The binder covers a surface of a Pseudomonas calcium-mediated lectin domain-containing protein, made up of a loop near the start of the target sequence and the neighbouring strands. The loop offers exposed backbone and leucine side chains, while the strands carry aromatic and aliphatic residues with an acidic loop at their edge.

Target sequence: MSEHSGLLLSNGYLAVGIGNSFFVSEDLTVIHTSQLLRIEAPGTGNSAGKFIITVNNPGNGGTAIPVGPGNPSQLTYERYGYPTRHAGSGSITFVWDPTRKTLDATFEAVLVPVAQYPAVKLTDGAIRYFE

The starting design is an antibody Fv: VH: QVQLVQSGAEVKKPGASVKVSCKASGYTFTSRNAHWVRQAPGQGLEWMGYIYFDDGDTKYAQNFQDRVTMTRDTSISTAYMELSRLRSDDTAVYYCARLIRKKGEKKYKLYWGQGTTVTVSS VL: DIVMSQSPSSLSASVGDRVTITCKSSQSFGGTIESELFLAWYQQKPGKSPKLLIYWNFNLYSGVPDRFSGSGSGTDFTLTISSLQPEDFATYYCQQYYSGGTFGQGTKLEIK

Modelled complex:
């Protein structure tokens, strides 16, 4: 168990830089099957919106996986009253422990522009999950 | 209605050991970890370490690394902290603080025991 | 272990005042967004166990009034009480839990 989980009130968290701010979720839903890793991370506190990250045929991880159209991983950001944002590029590296059912991941991505909303860089993404 | 009840006050001589217990009562729940924090008279809080209930893994503060042992008994929902080679500056109130999730809830809450006074004097 | 230094060590203020307490770490917490979240604030009244106020630097713990807020990054962190109430007379502690869980030395808040 990571030393950073000493005062963790939930089943894990996602944290990521978004523009000049940051996003935090502490109420993760993680599904890991042979065909799909799916992570849903609704924002908590002052973090609006929800991230959804998927990896096709994920295995247990260990190497960087590209994110975006035509790649094994997709990333979306949904926020009520705003158009859905999709990553056009990025990378996720994860480790899944099937015995402990834990997930540790890092990621980065670029959300493509949509309508009047410019591209947004996602930096220093981190995910920690346990059941 | 979860309550943490710690063992009673202890008076010890220098060189002895003390073992403080911290039992969660009233419910069947999931326990994540237990922290031990002490407070000498008139002083601030001093973190001693924590233990995870699922696998017994521990992390100790550097100042206590060679003298503290933390254990737990999951069958009775009890955490233990033992401090050896006591000296007079170990006189303090010893608190347990535990992350416990009630059945049916999604999040853990942090509960504190009432504190256990340990007095070390010759 | 990371050392946490609080200031001021004591403070007198009147009901209704805005109060700010600061906490400084001896080193940066890893330098990532995630790492700078591992800060908590506690309130303790004489003879009582501590009470969690803020976790994850800025998240309000359940049941805590919204006049309490946390902020900061890098090595500098702040607890703010926007309008001091009589029940806020207490000692306040910050705690880092990025590595272990060390506390600041405390700030005693006295009401004039």
């Amino acid at each position: 168990m990571s030393e950073h989980s000493g005062l963790l009130l939930s089943n894990g968290y996602l944290a990521v830089g978004i523009g000049n701010s940051f996003f935090v979720s502490e109420d993760l839903t993680v599904i890991h099957t042979s065909q799909l890793l799916r992570i849903e991370a609704p924002g908590t506190g002052n973090s609006a919106g929800k991230f959804i990250i998927t990896v096709n045929n994920p295995g247990n991880g260990g190497t960087a996986i590209p994110v975006g159209p035509g790649n094994p991983s997709q990333l979306t950001y949904e926020r009520y009253g705003y158009p859905t944002r999709h990553a056009g590029s990025g990378s996720i590296t994860f480790v899944w422990d099937p015995t402990r059912k834990t997930l540790d991941a890092t990621f980065e991505a670029v959300l493509v522009p949509v309508a009047q909303y410019p591209a947004v860089k996602l930096t220093d993404g981190a995910i920690r999950y346990f059941e | 209605q979860v309550q943490l009840v710690q063992s009673g006050a202890e008076v010890k001589k220098p060189g002895a050991s003390v073992k403080v217990s911290c039992k969660a009562s009233g419910y069947t729940f999931t326990s994540r970890n237990a922290h031990w924090v002490r407070q000498a008279p008139g002083q601030g809080l001093e973190w001693m370490g924590y233990i995870y209930f699922d696998d017994g893994d521990t992390k100790y503060a550097q100042n206590f690394q060679d003298r503290v042992t933390m254990t737990r008994d999951t069958s009775i929902s009890t955490a233990y902290m033992e401090l050896s080679r006591l000296r007079s500056d170990d006189t303090a109130v010893y608190y347990c603080a535990r992350l416990i999730r009630k059945k049916g809830e999604k999040k853990y809450k942090l509960y504190w025991g009432q504190g256990t006074t340990v007095t070390v004097s010759s | 272990d990371i050392v946490m230094s609080q200031s001021p060590s004591s403070l007198s203020a009147s009901v209704g005042d805005r109060v700010t307490i600061t906490c400084k770490s001896s080193q940066s917490f890893g330098g990532t967004i995630e790492s700078e979240l591992f800060l908590a604030w506690y309130q303790q009244k004489p003879g009582k166990s501590p009470k969690l106020l803020i976790y994850w630097n800025f998240n309000l713990y359940s049941g805590v009034p919204d006049r309490f807020s946390g902020s900061g990054s890098g090595t500098d962190f702040t607890l703010t009480i926007s309008s001091l109430q009589p029940e806020d007379f207490a000692t306040y502690y910050c705690q880092q839990y990025y590595s272990g869980g060390t506390f600041g030395q405390g700030t005693k808040l006295e009401i004039k």

Residues marked heavy or light belong to the binder, and all others to the target. Numbering runs sequentially along each chain, not by an antibody scheme. All structures and outcomes here are computed predictions, plausible but not checked by experiment. Each trial is compared with the reference, the best design up to that point.

Trial 1, heavy Y108D, ranks far worse than the starting design. The tyrosine in CDR-H3 lies against target L9, and their backbones share a hydrogen bond. Aspartate keeps both interactions, although nearby contacts with target H4 and S5 are lost. A small, charged side chain is probably a poor neighbour for the leucine.

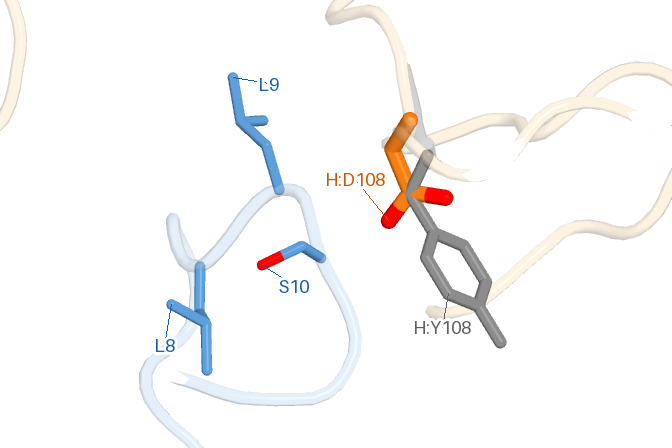
Heavy Y108D beside target L8, L9 and S10, with the old side chain gray, the new one orange and target residues blue. Only one of the repeated predictions is pictured each time, with dashes for its possible hydrogen bonds; only those that persist from model to model count as bonds in the text.

In trial 2, heavy K107T scores far below the reference. This CDR-H3 lysine rests against target E26 and forms a salt bridge with it. Threonine is short and neutral and only grazes target L9, so the loss of reach and charge at the acidic edge is the likely cost.

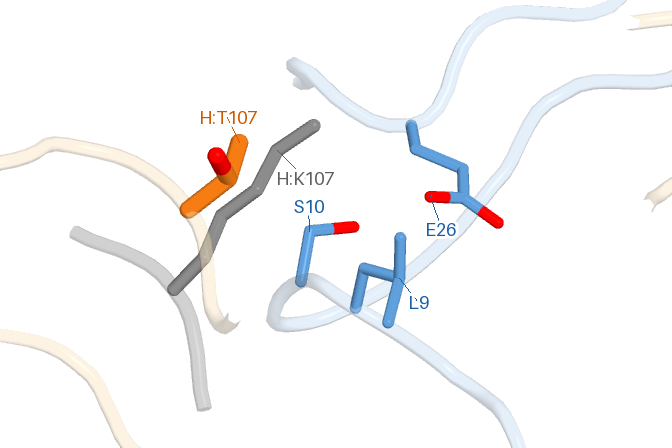
Heavy K107T with target L9, S10 and E26.

Light I33Y, in trial 3, is expected to hurt. The CDR-L1 isoleucine sits on target V16 and F22. Tyrosine keeps these contacts and extends to target G17 and D124, while light W56 loses touch with target V24. The larger ring may disturb the surrounding fit, but the contacts give no clear explanation.

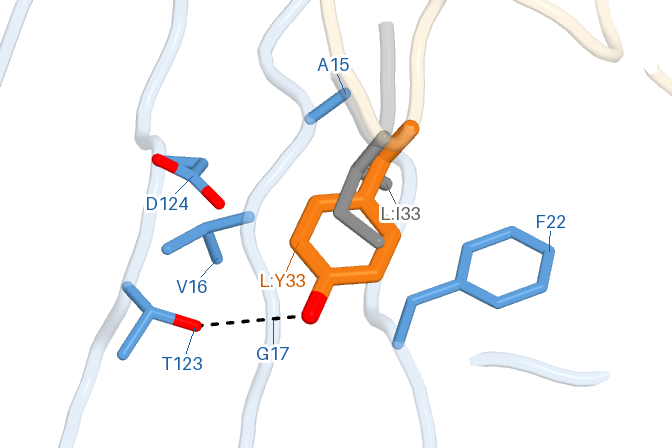
Light I33Y among target V16, G17, F22 and D124.

Trial 4 makes heavy R32Q, and predicted affinity is much lower. From CDR-H1, arginine hydrogen-bonds to the backbone of target L8 and S10 and leans on target F130. The glutamine variant cannot be placed reliably on the target, which suggests that a shorter, neutral amide cannot stand in for the guanidinium group.

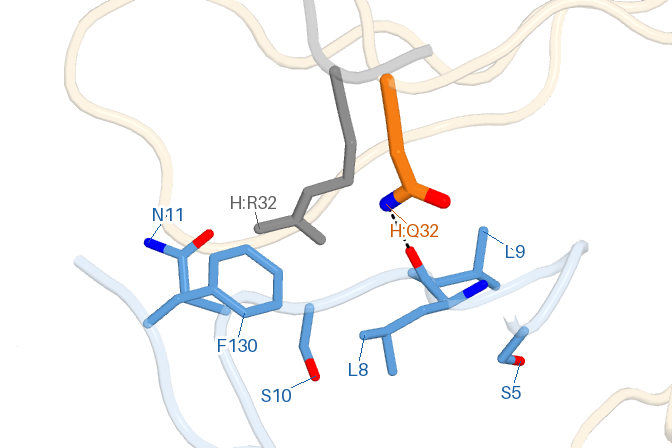
Heavy R32Q near target L8, S10 and F130.

With heavy L99P, trial 5 ranks worse. Leucine at the base of CDR-H3 makes a hydrophobic contact with target L7. Proline gives this up and only brushes target L8 and L9. It also restricts the backbone, which may be why heavy K107, further along the loop, no longer rests on target E26.

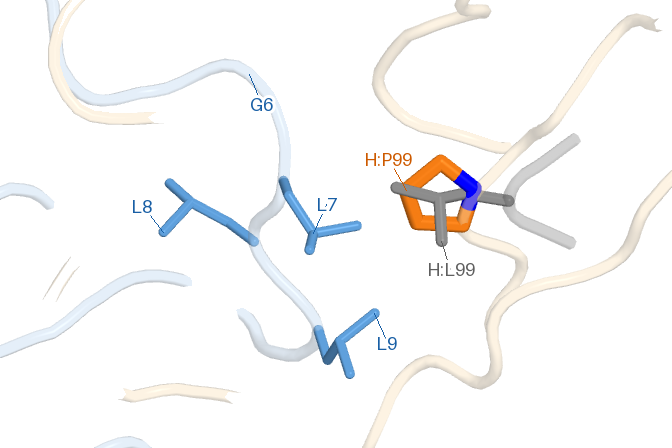
Heavy L99P with target G6 through L9.

Trial 6 tests heavy L99N, which is expected to be a much weaker binder. No dependable bound arrangement emerges, so the new contacts are unknown. A polar amide is presumably ill suited to the place beside target L7 that leucine fills.

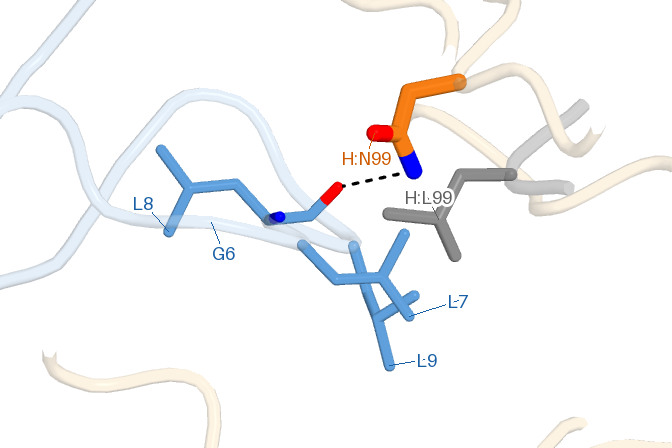
Heavy L99N with target G6 through L9.

Heavy Y108T scores far below the reference in trial 7. Where tyrosine covers target L9 and pairs with its backbone, threonine leaves the binder's placement uncertain. Taken with the aspartate variant, this suggests that the large ring matters, since either replacement can in principle make the backbone bond.

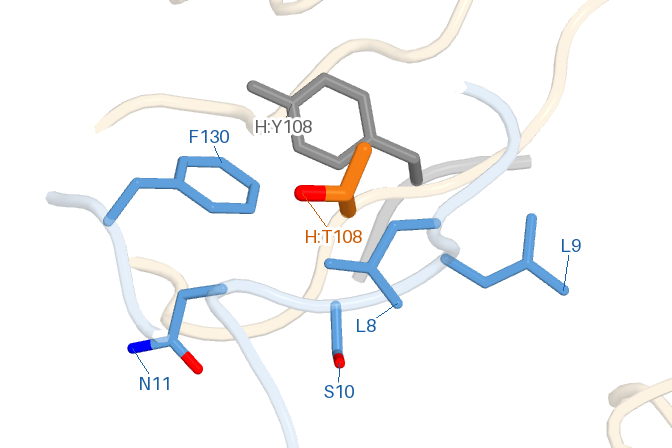
Heavy Y108T near target L8 through N11 and F130.

Trial 8, heavy H35L, ranks about level with the reference and is not kept. The CDR-H1 histidine touches target G6 and hydrogen-bonds to its backbone, whereas leucine hardly reaches it. Heavy N33 gains a bond to the backbone of target S5, which may compensate, and heavy D55 loses its salt bridge to target R100.

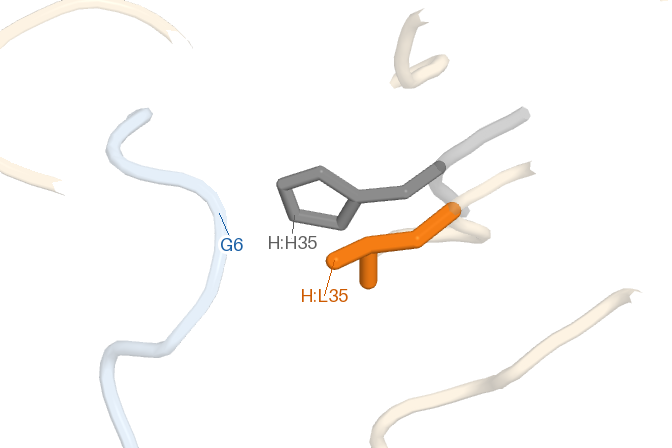
Heavy H35L beside target G6.

In trial 9, heavy R32Y is expected to hurt badly. The model finds no convincing placement for this variant. Tyrosine could in principle lie against target F130, but its hydroxyl is unlikely to reproduce arginine's bonds to the backbone of target L8 and S10.

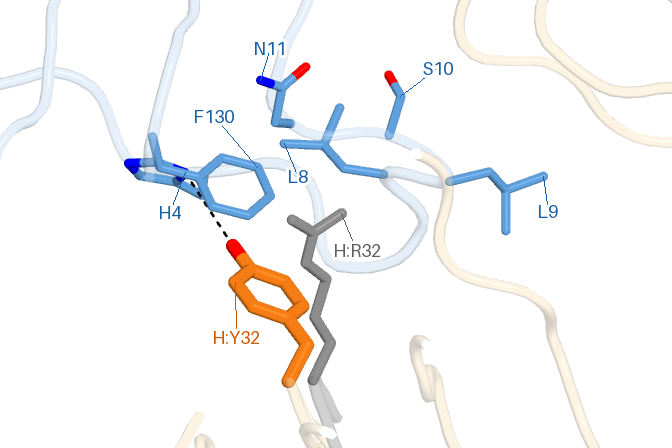
Heavy R32Y near target H4, L8, S10 and F130.

Heavy R32M, in trial 10, ranks far worse. Its bound position is also unresolved. Methionine is long and flexible like arginine but has no side-chain hydrogen-bond donor, so length alone appears insufficient to hold the target loop.

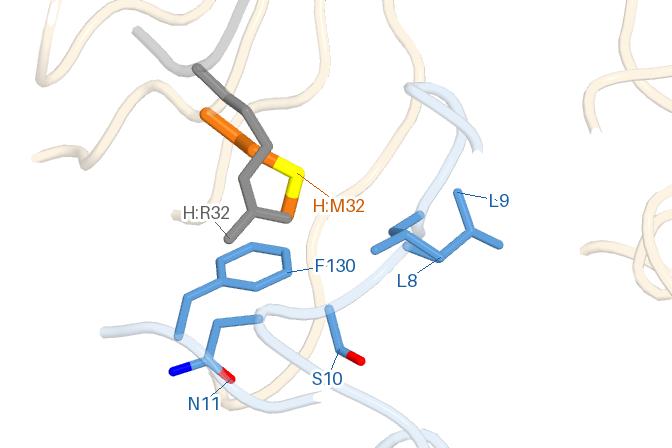
Heavy R32M with target L8 through N11 and F130.

Trial 11 makes light N59L, and predicted affinity is higher. The CDR-L2 asparagine only skims target E26 and T44, whereas leucine settles against T44, plausibly turning a loose polar contact into useful nonpolar packing. The salt bridge from heavy D55 to target R100 disappears, so it seems dispensable. This variant becomes the reference.

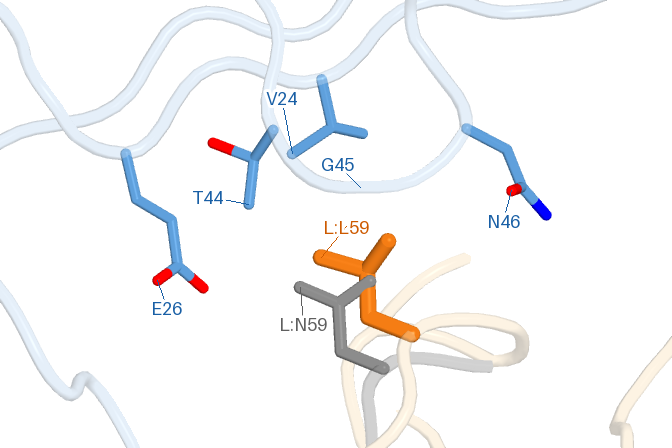
Light N59L among target V24, E26, T44 and N46.

In trial 12, heavy R32T scores below the new reference. Here arginine bonds to target N11 in addition to its contacts with L8, S10 and F130, while threonine makes no lasting contact. Heavy K106 gains a salt bridge to target D27 and light L59 reaches target V24, apparently too little to make up for the loss.

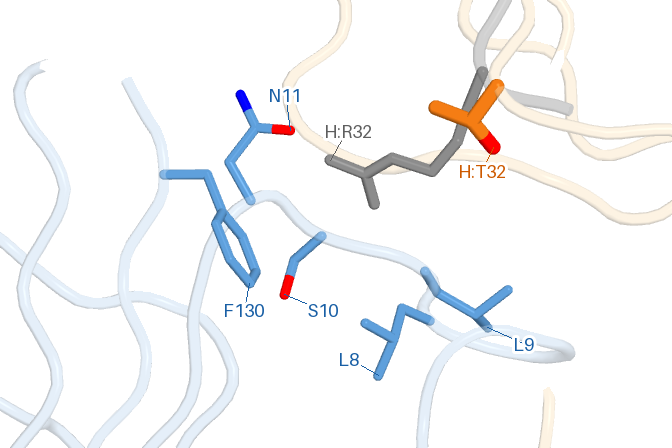
Heavy R32T with target L8 through N11 and F130.

Light N57M, in trial 13, is expected to help. Asparagine at this CDR-L2 position scarcely meets target F22, but methionine lies against the ring, a good match for a flexible, sulfur-containing side chain. Nearby, light F58 gains contact with target F23 and a backbone hydrogen bond to target N46, and elsewhere light L52 meets target L7. The mutation joins light N59L in the reference.

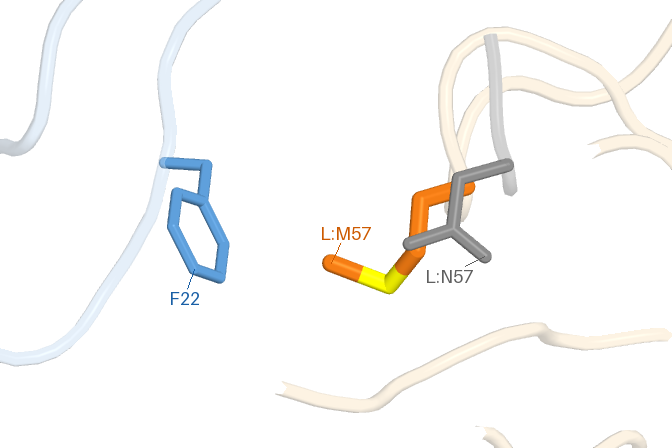
Light N57M beside target F22.

Trial 14, light L37D, ranks far worse. The CDR-L1 leucine covers target F22. Aspartate instead hydrogen-bonds to target Y13 and forms a salt bridge with target R128, and the binder shifts. Heavy R32 loses its bond to target N11, and heavy N33 and heavy Y50 lose contacts with target G6. The new polar pairing probably cannot repay the lost hydrophobic contact and the disturbed hold on the loop.

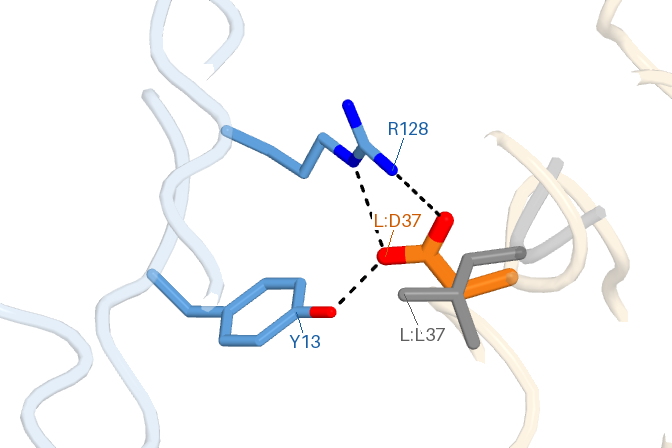
Light L37D with target Y13 and R128, the old binder laid onto the new pose.

With light F38R, the design in trial 15 is expected to be a stronger binder. Phenylalanine in CDR-L1 simply rests against target S5, whereas arginine hydrogen-bonds to target S5 and Y13. A long donor seems to suit these hydroxyl-bearing residues better than a nonpolar ring does. Packing also appears between heavy Y52 and target H4, light I33 and target V16, and light L60 and target N46. The mutation is carried forward.

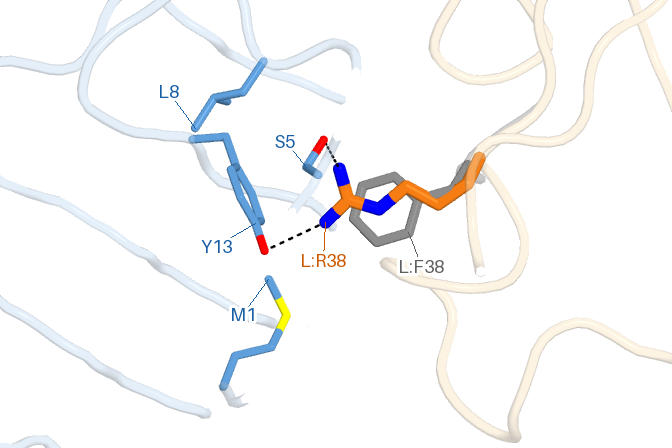
Light F38R among target M1, S5, L8 and Y13.

Trial 16 applies heavy L99P to the updated reference and scores below it. Leucine now touches target L7 and L9, and proline retains only L9. Heavy R32 and heavy N33 also lose their bonds to the backbone of target L8 and G6, respectively. As in trial 5, losing the contact with target L7 is a likely part of the penalty.

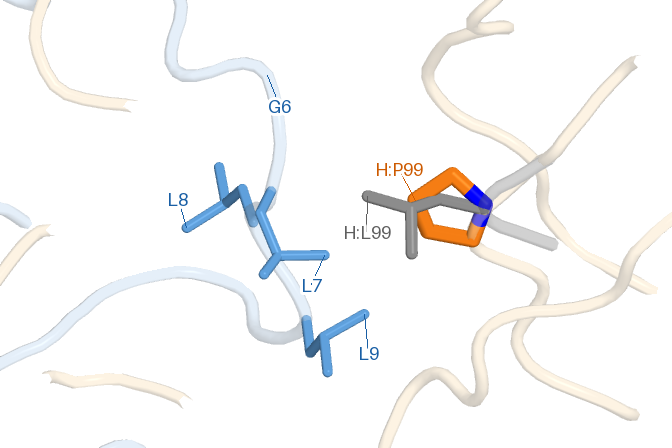
Heavy L99P beside target G6, L7, L8 and L9.

The best design overall carries light N59L, light N57M and light F38R. It ranks far better than the start, and its interface is modelled with confidence.

Final sequence: VH: QVQLVQSGAEVKKPGASVKVSCKASGYTFTSRNAHWVRQAPGQGLEWMGYIYFDDGDTKYAQNFQDRVTMTRDTSISTAYMELSRLRSDDTAVYYCARLIRKKGEKKYKLYWGQGTTVTVSS VL: DIVMSQSPSSLSASVGDRVTITCKSSQSFGGTIESELRLAWYQQKPGKSPKLLIYWMFLLYSGVPDRFSGSGSGTDFTLTISSLQPEDFATYYCQQYYSGGTFGQGTKLEIK

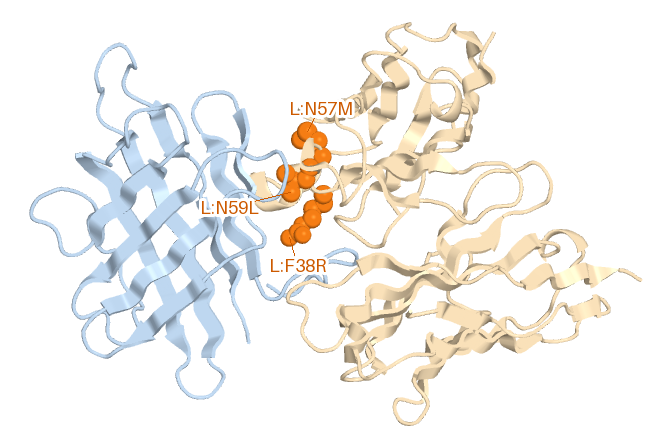
The whole final complex, with the target pale blue, the binder pale orange and side chains that differ from the start as orange spheres.

The predictions favor a binder that holds the target loop from S5 to N11 by both backbone and side chains. Arginine at heavy 32 supplies hydrogen bonds to the backbone, leucine at heavy 99 covers target L7, and tyrosine at heavy 108 lies on target L9. Lysine is preferred at heavy 107, facing target E26 and D27. Heavy 35 is more forgiving, with histidine and leucine ranking alike.

On the light chain, the predictions favor nonpolar side chains around target F22, V24 and T44: isoleucine at light 33, leucine at light 37 and 59, and methionine at light 57. At light 38, between target S5 and Y13, they favor a long hydrogen-bond donor, arginine. They argue against replacing heavy R32, shortening heavy K107 or heavy Y108 to small polar residues, putting proline or asparagine at heavy 99, and enlarging light 33 to tyrosine. They also disfavor aspartate at light 37, even though it gains a salt bridge.